The target is a DUF4303 domain-containing protein from Paenibacillus.

Target sequence: MVEELKKEIINELINLIPKAVSEIDKPHNDKVCFIALYRDDYDPLVSLIQLGLVKYRQECFESSGFSFNSGEQPAKYQNDLTDEKLKEKEKLLISMLNPDDYYGEWWKQTEKIMFEVSMRLNEYEWNEILDISDDFIVFVDWEAWEGDLSVSVPKEKIENLIKKGLYDEKFIKKSDE

Starting minibinder sequence: RELTVAIVSNFRSNRSKRKALLRLLVDGTISLDEFERYFYEIAPDESDEKYQRYKRIWEHFFQ

This is the structural model for those sequences.
């Protein structure tokens, strides 16, 4: 029951997220270098979809030493994900996983869903709806995210970012955490 | 204090500022009392519910 519902949610998110991205006004004069899938305890799958632009990624790096701060990107290049059927499935999933346990199993399972969704969306043909950079990634973000891309981005894409000096491997958590 | 000024000058959005402030609490640079004070300096009109969300994150994941 839970595992089938998770598969349904994953398949729906993979279709819905590109549609929500296609609704965002196209950036001009810059390329899109990331999509951040932001989640929180009210919307534990995804509450906000934010485009990242190369110019602002560079400004973030120069300012703070970290390139992937979705909160520093222009708000006009974002969208929410509004789908009644998905919200009903999200509520059903959470109700099955002891919703009174603060950040418990419901949080862990929605996190796993979003990691898989992000991994799959890194293989989506984004150049059909966005003007993307050659180092483009999709990743999962939230309030306490500490910058570990390895949980949501394919390894080869991370290696390319490190080679380009855009990402420091110190942000990748060791497996014993 | 000087930490609030640094956060304001390095970040544009309140979300980025609050995330940076939470990181200082997690690494022990500031106390919970300092976190609360700085949280409301960033956004004086912010709800207690939003503050409690950040406090719960710290308590559940990092304390």
């Amino acid at each position: 029951m839970v595992e089938e519902l998770k598969k349904e949610i994953i398949n729906e998110l993979i279709n819905l997220i590109p549609k929500a991205v296609s609704e965002i006004d196209k950036p001009h004069n810059d390329k899109v270098c990331f999509i951040a899938l932001y989640r929180d305890d009210y919307d534990p799958l995804v509450s906000l979809i934010q485009l990242g632009l190369v110019k602002y990624r560079q400004e973030c790096f120069e300012s703070s030493g970290f390139s992937f701060n979705s909160g520093e990107q222009p708000a006009k290049y974002q969208n929410d994900l509004t789908d009644e059927k998905l919200k009903e499935k999200e509520k059903l999933l959470i109700s099955m996983l002891n919703p009174d346990d603060y950040y418990g199993e419901w949080w862990k399972q929605t996190e796993k869903i979003m990691f898989e969704v992000s991994m799959r969306l890194n293989e989506y043909e984004w150049n059909e709806i966005l003007d993307i950079s050659d180092d483009f990634i999709v990743f999962v973000d939230w309030e306490a995210w500490e910058g570990d891309l390895s949980v949501s981005v394919p390894k080869e894409k991370i290696e390319n970012l490190i080679k380009k000096g855009l990402y420091d491997e110190k942000f990748i958590k060791k497996s014993d955490e | 204090r000087e930490l609030t000024v640094a956060i304001v000058s390095n970040f544009r959005s309140n979300r980025s500022k609050r995330k940076a402030l939470l990181r200082l609490l997690v690494d022990g640079t500031i106390s919970l009392d300092e976190f609360e004070r700085y949280f409301y300096e960033i956004a004086p009109d912010e709800s207690d519910e939003k503050y409690q969300r950040y406090k719960r994150i710290w308590e559940h994941f990092f304390q």

Nothing here was measured; all structures and effects on binding are computed predictions.

## Round 1: positions 23 and 60

With the binder mutations arginine 23 to lysine and histidine 60 to lysine, predicted affinity stays about level. Arg23, in helix 2, hydrogen-bonds to the backbone of target Trp145, whereas Lys23 finds no lasting partner. In helix 4, Lys60 keeps the histidine's packing against target Tyr103 but trades Tyr102 for a salt bridge to Asp101. Binder Arg56 also loses its salt bridge to target Asp41. Gains and losses may cancel, and the starting design remains the template for further mutations.

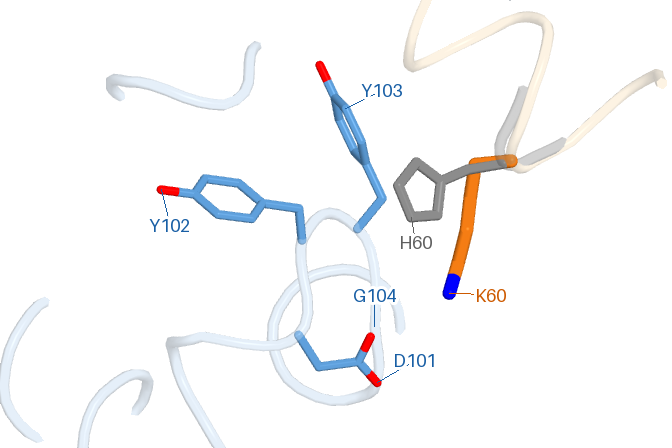
Histidine 60 to lysine, with the old side chain gray, the new one orange, and target residues including Asp101, Tyr102 and Tyr103 blue. Only one of the repeated predictions is pictured each time, with dashes for its possible hydrogen bonds; the description keeps to bonds found in a majority of the models.

## Round 2: position 12

Once arginine 12 is changed to histidine, the modelled interaction is essentially preserved. This loop residue gives up a salt bridge to target Glu59, but its backbone still bonds to target Glu72, and a further hydrogen bond replaces its packing there. The backbone contact may matter more than the charge. The template is unchanged.

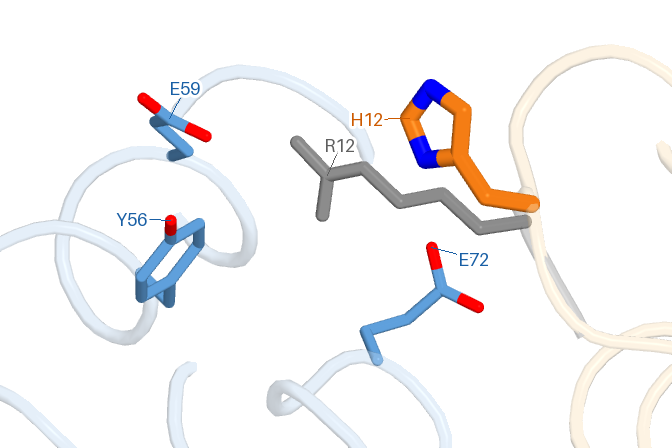
Arginine 12 to histidine, near target Tyr56, Glu59 and Glu72.

## Round 3: position 22

Carrying leucine 22 to tyrosine, the binder is expected to bind far less readily. Leu22, in helix 2, rests against target Ala144. The variant cannot be placed reliably on the target, so its contacts are unknown, but a bulky ring may not fit there. The template keeps leucine.

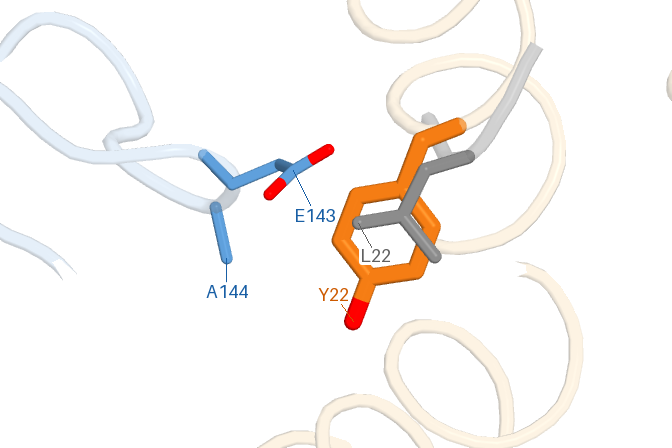
Leucine 22 to tyrosine, beside target Glu143 and Ala144.

## Round 4: position 43

The alanine 43 to methionine variant is judged beneficial in the prediction. Neither side chain at this loop position holds a contact with the target. Elsewhere, binder Arg53 gains packing against target Glu143, though the contacts do not reveal why. Met43 joins the template.

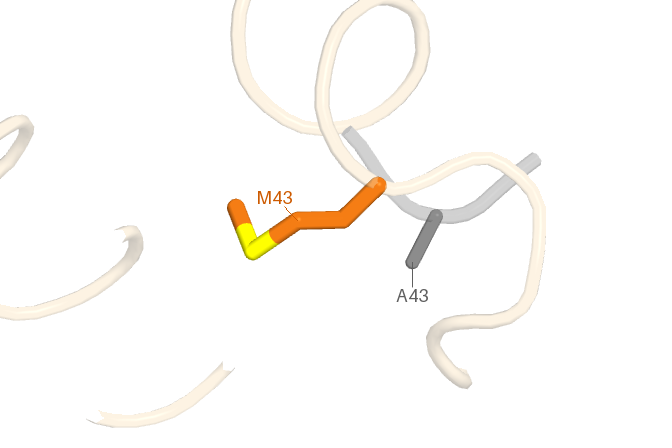
Alanine 43 to methionine, with no target residue near enough to draw.

## Round 5: position 11

Phenylalanine 11 to isoleucine makes predicted binding much weaker. The loop's aromatic ring lies against target Glu72, which isoleucine only grazes, and binder Arg15 loses a hydrogen bond to the backbone of target Ser70. Binder Phe62 gains contact with target Glu146, but a short, branched side chain seems a poor substitute for the broad ring. Phe11 stays.

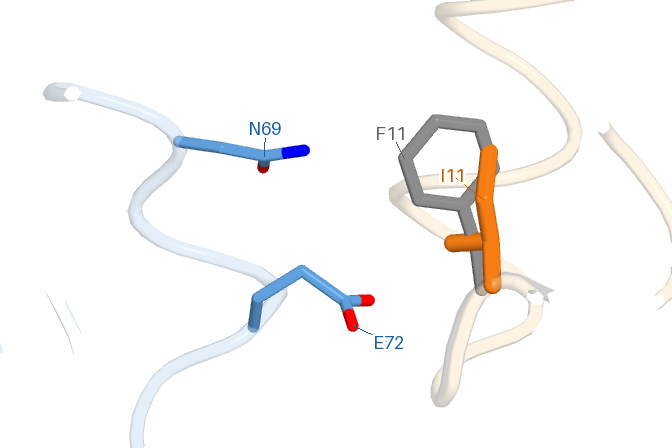
Phenylalanine 11 to isoleucine, with target Asn69 and Glu72.

## Round 6: position 29

For binding to the target, threonine 29 to aspartate is predicted to help. This loop position has no persistent target partner before or after. Binder Ile7 gains packing on target Ser64, while binder Arg15, Glu49 and Arg56 lose polar links to target Ser70, Tyr42 and Asp41, respectively. These shifts do not explain the improvement. The template now carries Asp29 and Met43.

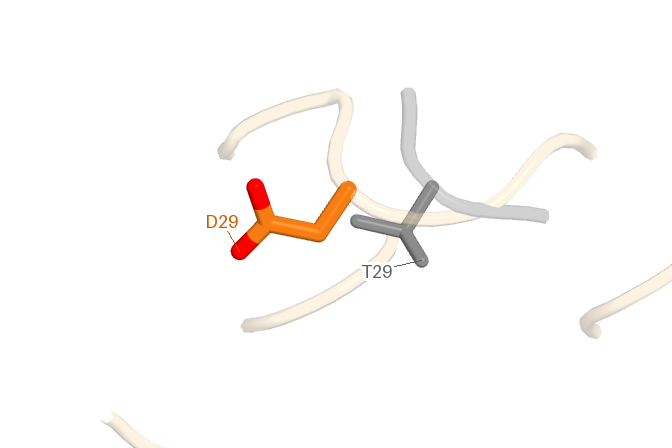
Threonine 29 to aspartate, with no target residue in drawing range.

## Round 7: position 11

With phenylalanine 11 to leucine, computed affinity drops sharply. In the current template, Phe11 touches both Ser64 and Glu72 of the target; leucine reaches only Glu72. New contacts elsewhere, including binder Ile57 against target Trp142, do not compensate. Since leucine and isoleucine are both hydrophobic, the ring's size and flatness probably matter. The template keeps Phe11.

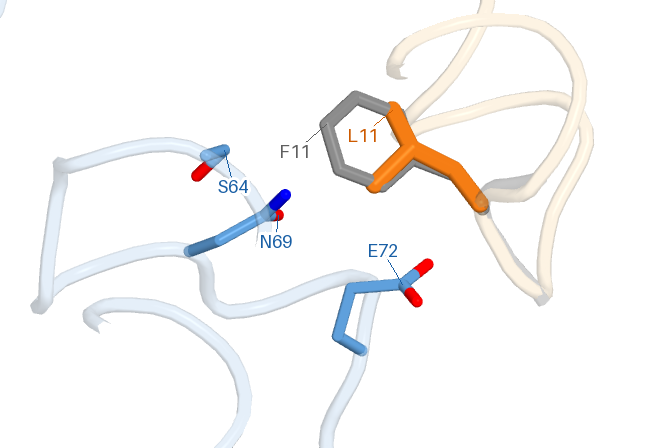
Phenylalanine 11 to leucine, near target Ser64, Asn69 and Glu72.

## Round 8: positions 23 and 56

Once arginine 23 is mutated to histidine and arginine 56 to valine, the predicted interaction is undermined. Arg23 packs and forms a salt bridge with target Glu146; histidine, shorter and mostly uncharged, does neither. In helix 4, Val56 retains the arginine's contact with target Tyr102, but binder His60 loses its own. The missing salt bridge is a plausible cause, although the two mutations cannot be separated. Neither is kept.

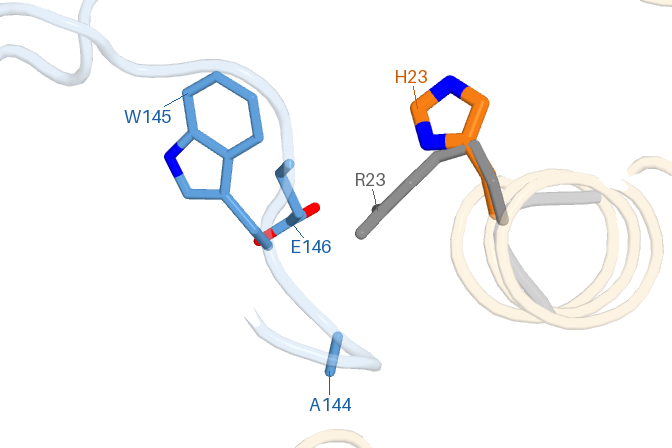
Arginine 23 to histidine, beside target Ala144, Trp145 and Glu146.

## Round 9: position 60

Given histidine 60 to tyrosine, the binder is modelled as binding less readily. His60 leans on target Tyr102 and hydrogen-bonds to its backbone. Tyrosine extends the packing to target Tyr103 but forfeits that bond, suggesting that extra aromatic contact need not repay a lost polar one. His60 remains in the template.

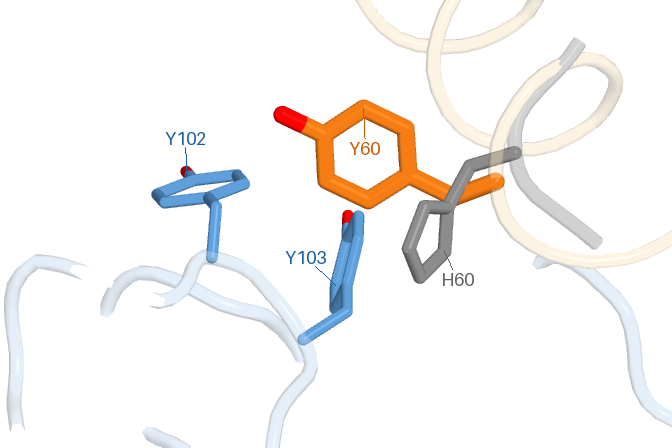
Histidine 60 to tyrosine, with target Tyr102 and Tyr103.

## Round 10: positions 16 and 53

For serine 16 to lysine with arginine 53 to phenylalanine, the computed verdict is strongly detrimental. Ser16, in helix 2, hydrogen-bonds to target Asn69 and Glu72, while Arg53, in helix 4, forms salt bridges with target Asp41 and Glu143. No trustworthy bound arrangement emerges for the variant. Lysine may crowd a tight polar site, and phenylalanine cannot pair with acidic groups; either could be responsible. Both are discarded.

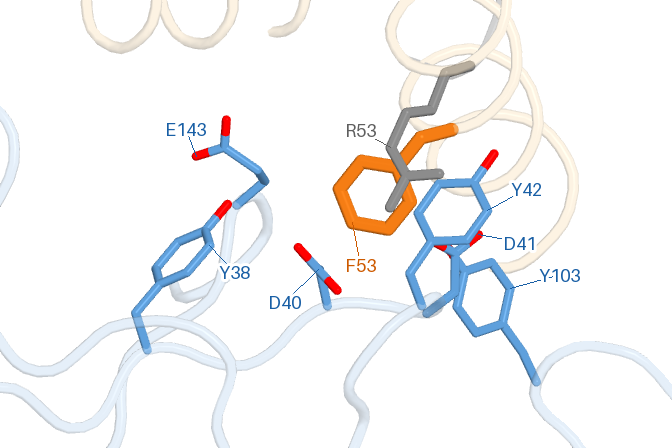
Arginine 53 to phenylalanine, among target residues including Asp40, Asp41 and Glu143.

## Round 11: position 13

Serine 13 to glutamine makes modelled binding far weaker. From its loop, Ser13 hydrogen-bonds to target Gly71 and Glu72. Glutamine keeps a link to Gly71 and reaches target Gln50, Gln73, Ala75 and Gln78, yet loses the Glu72 bond. Binder Ile7, Phe11 and Ser16 all lose packing too. The longer side chain probably gains its contacts by displacing its neighbours. The template keeps serine.

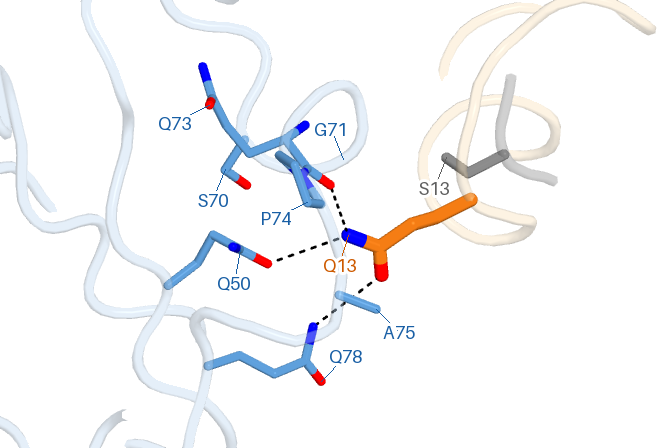
Serine 13 to glutamine, with target residues including Gln50, Gly71, Gln73 and Gln78.

## Round 12: position 61

For target binding, phenylalanine 61 to leucine is predicted to be harmful. Both side chains sit against target Tyr103 and Trp142 from helix 4, but leucine presumably covers these aromatic partners less fully. Binder Lys19 also loses its hydrogen bond to the Trp142 backbone, although binder Arg53 gains a salt bridge to target Asp40. Phe61 stays.

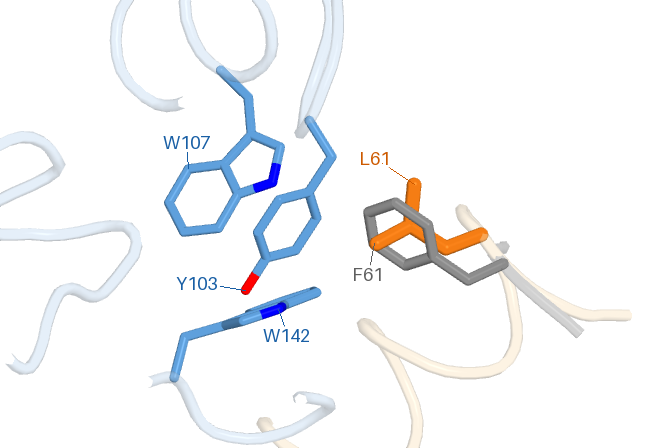
Phenylalanine 61 to leucine, beside target Tyr103, Trp107 and Trp142.

## Round 13: positions 15 and 22

With arginine 15 to leucine and leucine 22 to arginine, both in helix 2, predicted affinity goes down. Leu15 preserves packing against target Tyr38 but cannot supply arginine's hydrogen bond to Ser70. Arg22 exchanges contact with target Ala144 for a bond to the Glu143 backbone. Either loss could account for the decline, and neither mutation enters the template.

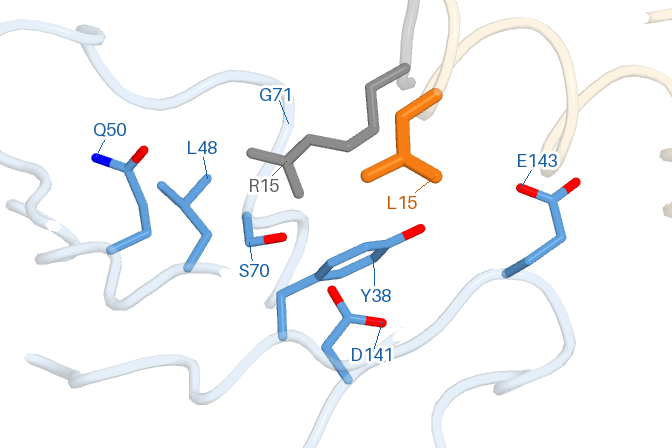
Arginine 15 to leucine, among target residues including Tyr38 and Ser70.

## Round 14: positions 48 and 54

Once aspartate 48 is changed to arginine and tyrosine 54 to phenylalanine, both in helix 4, the computed interaction weakens. Position 48 has no stable target contact either way, and both rings at 54 lie against target Glu143. The cause may be indirect: amid some gains elsewhere, binder Arg53 loses its salt bridge to Glu143, and binder Ile7 and Phe11 leave target Ser64. The template is unchanged.

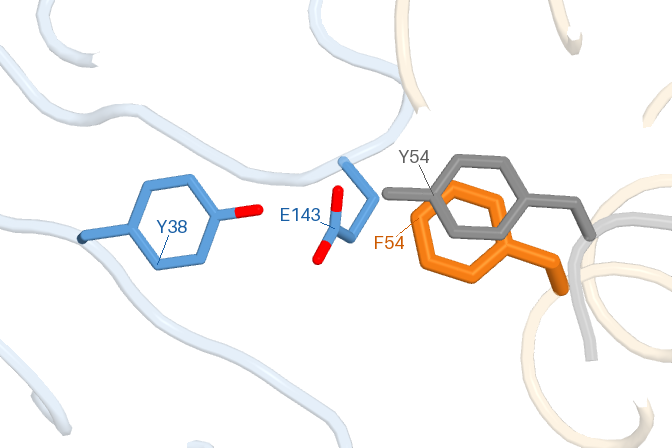
Tyrosine 54 to phenylalanine, near target Tyr38 and Glu143.

## Round 15: position 22

Carrying leucine 22 to glutamine, the binder is expected to engage the target much less readily. Glutamine hydrogen-bonds to target Glu143 but abandons leucine's packing on Ala144, and binder Lys19 and Arg23 lose packing nearby. Together with the tyrosine and arginine variants, this suggests a site suited to a medium-sized nonpolar side chain. Leu22 is retained.

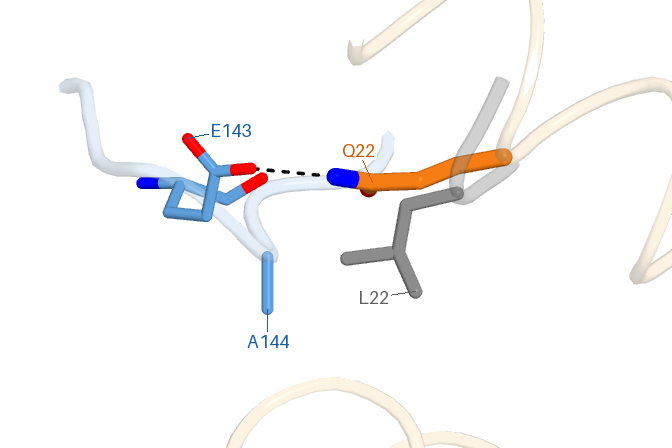
Leucine 22 to glutamine, with target Glu143 and Ala144.

## Round 16: positions 9 and 26

The variant combining serine 9 to arginine and valine 26 to alanine is predicted to be beneficial. Neither residue at position 9, in helix 1, settles against the target. Val26, in helix 2, only brushes target Glu146, and alanine lacks even that contact. Binder Arg1 gains a hydrogen bond to the backbone of target Ser63, which may help, but neither mutation can be credited alone. Both join the template.

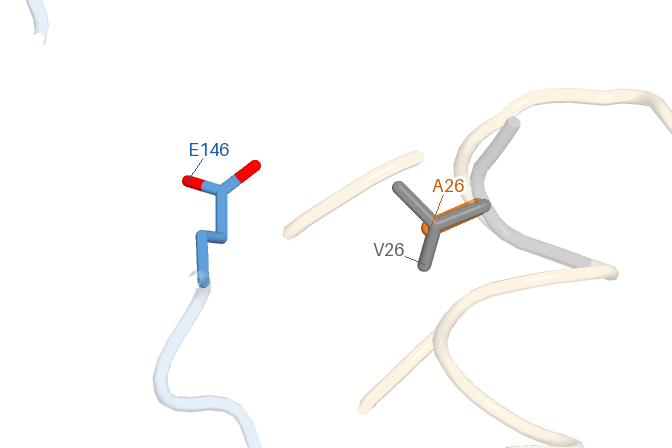
Valine 26 to alanine, near target Glu146.

## The resulting design

The best design combines serine 9 to arginine, valine 26 to alanine, threonine 29 to aspartate and alanine 43 to methionine. It is predicted to bind far better than the start, with a confidently modelled interface.

Final sequence: RELTVAIVRNFRSNRSKRKALLRLLADGDISLDEFERYFYEIMPDESDEKYQRYKRIWEHFFQ

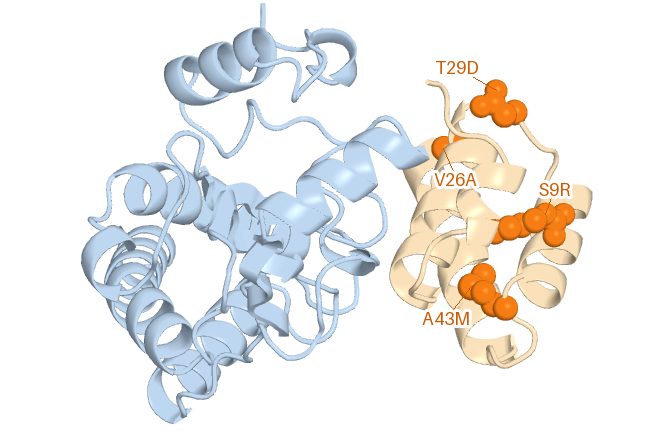
The final complex, with the target pale blue, the binder pale orange and side chains that differ from the start as orange spheres.

## What the predictions favor

Around target Ser64 and Asn69 to Glu72, the predictions favor an aromatic ring at binder position 11 and a small polar residue at 13. Binder Arg15 and Ser16 add hydrogen bonds, though each was changed only in a pair. Position 12 tolerates histidine.

The target's acidic Asp41, Asp141, Glu143 and Glu146 are met by positive charges on binder Lys19, Arg23 and Arg53. Among these, target Ala144 is best served by leucine at 22. The target's aromatic Tyr102, Tyr103 and Trp142 meet helix 4, where histidine is preferred to tyrosine at 60 and phenylalanine to leucine at 61.

All predicted gains come from positions with little or no target contact, for reasons that remain uncertain. The predictions therefore favor preserving the central contacts and varying their surroundings, while avoiding aliphatic replacements for Phe11 or Phe61, a longer side chain at 13, and bulky or polar residues at 22.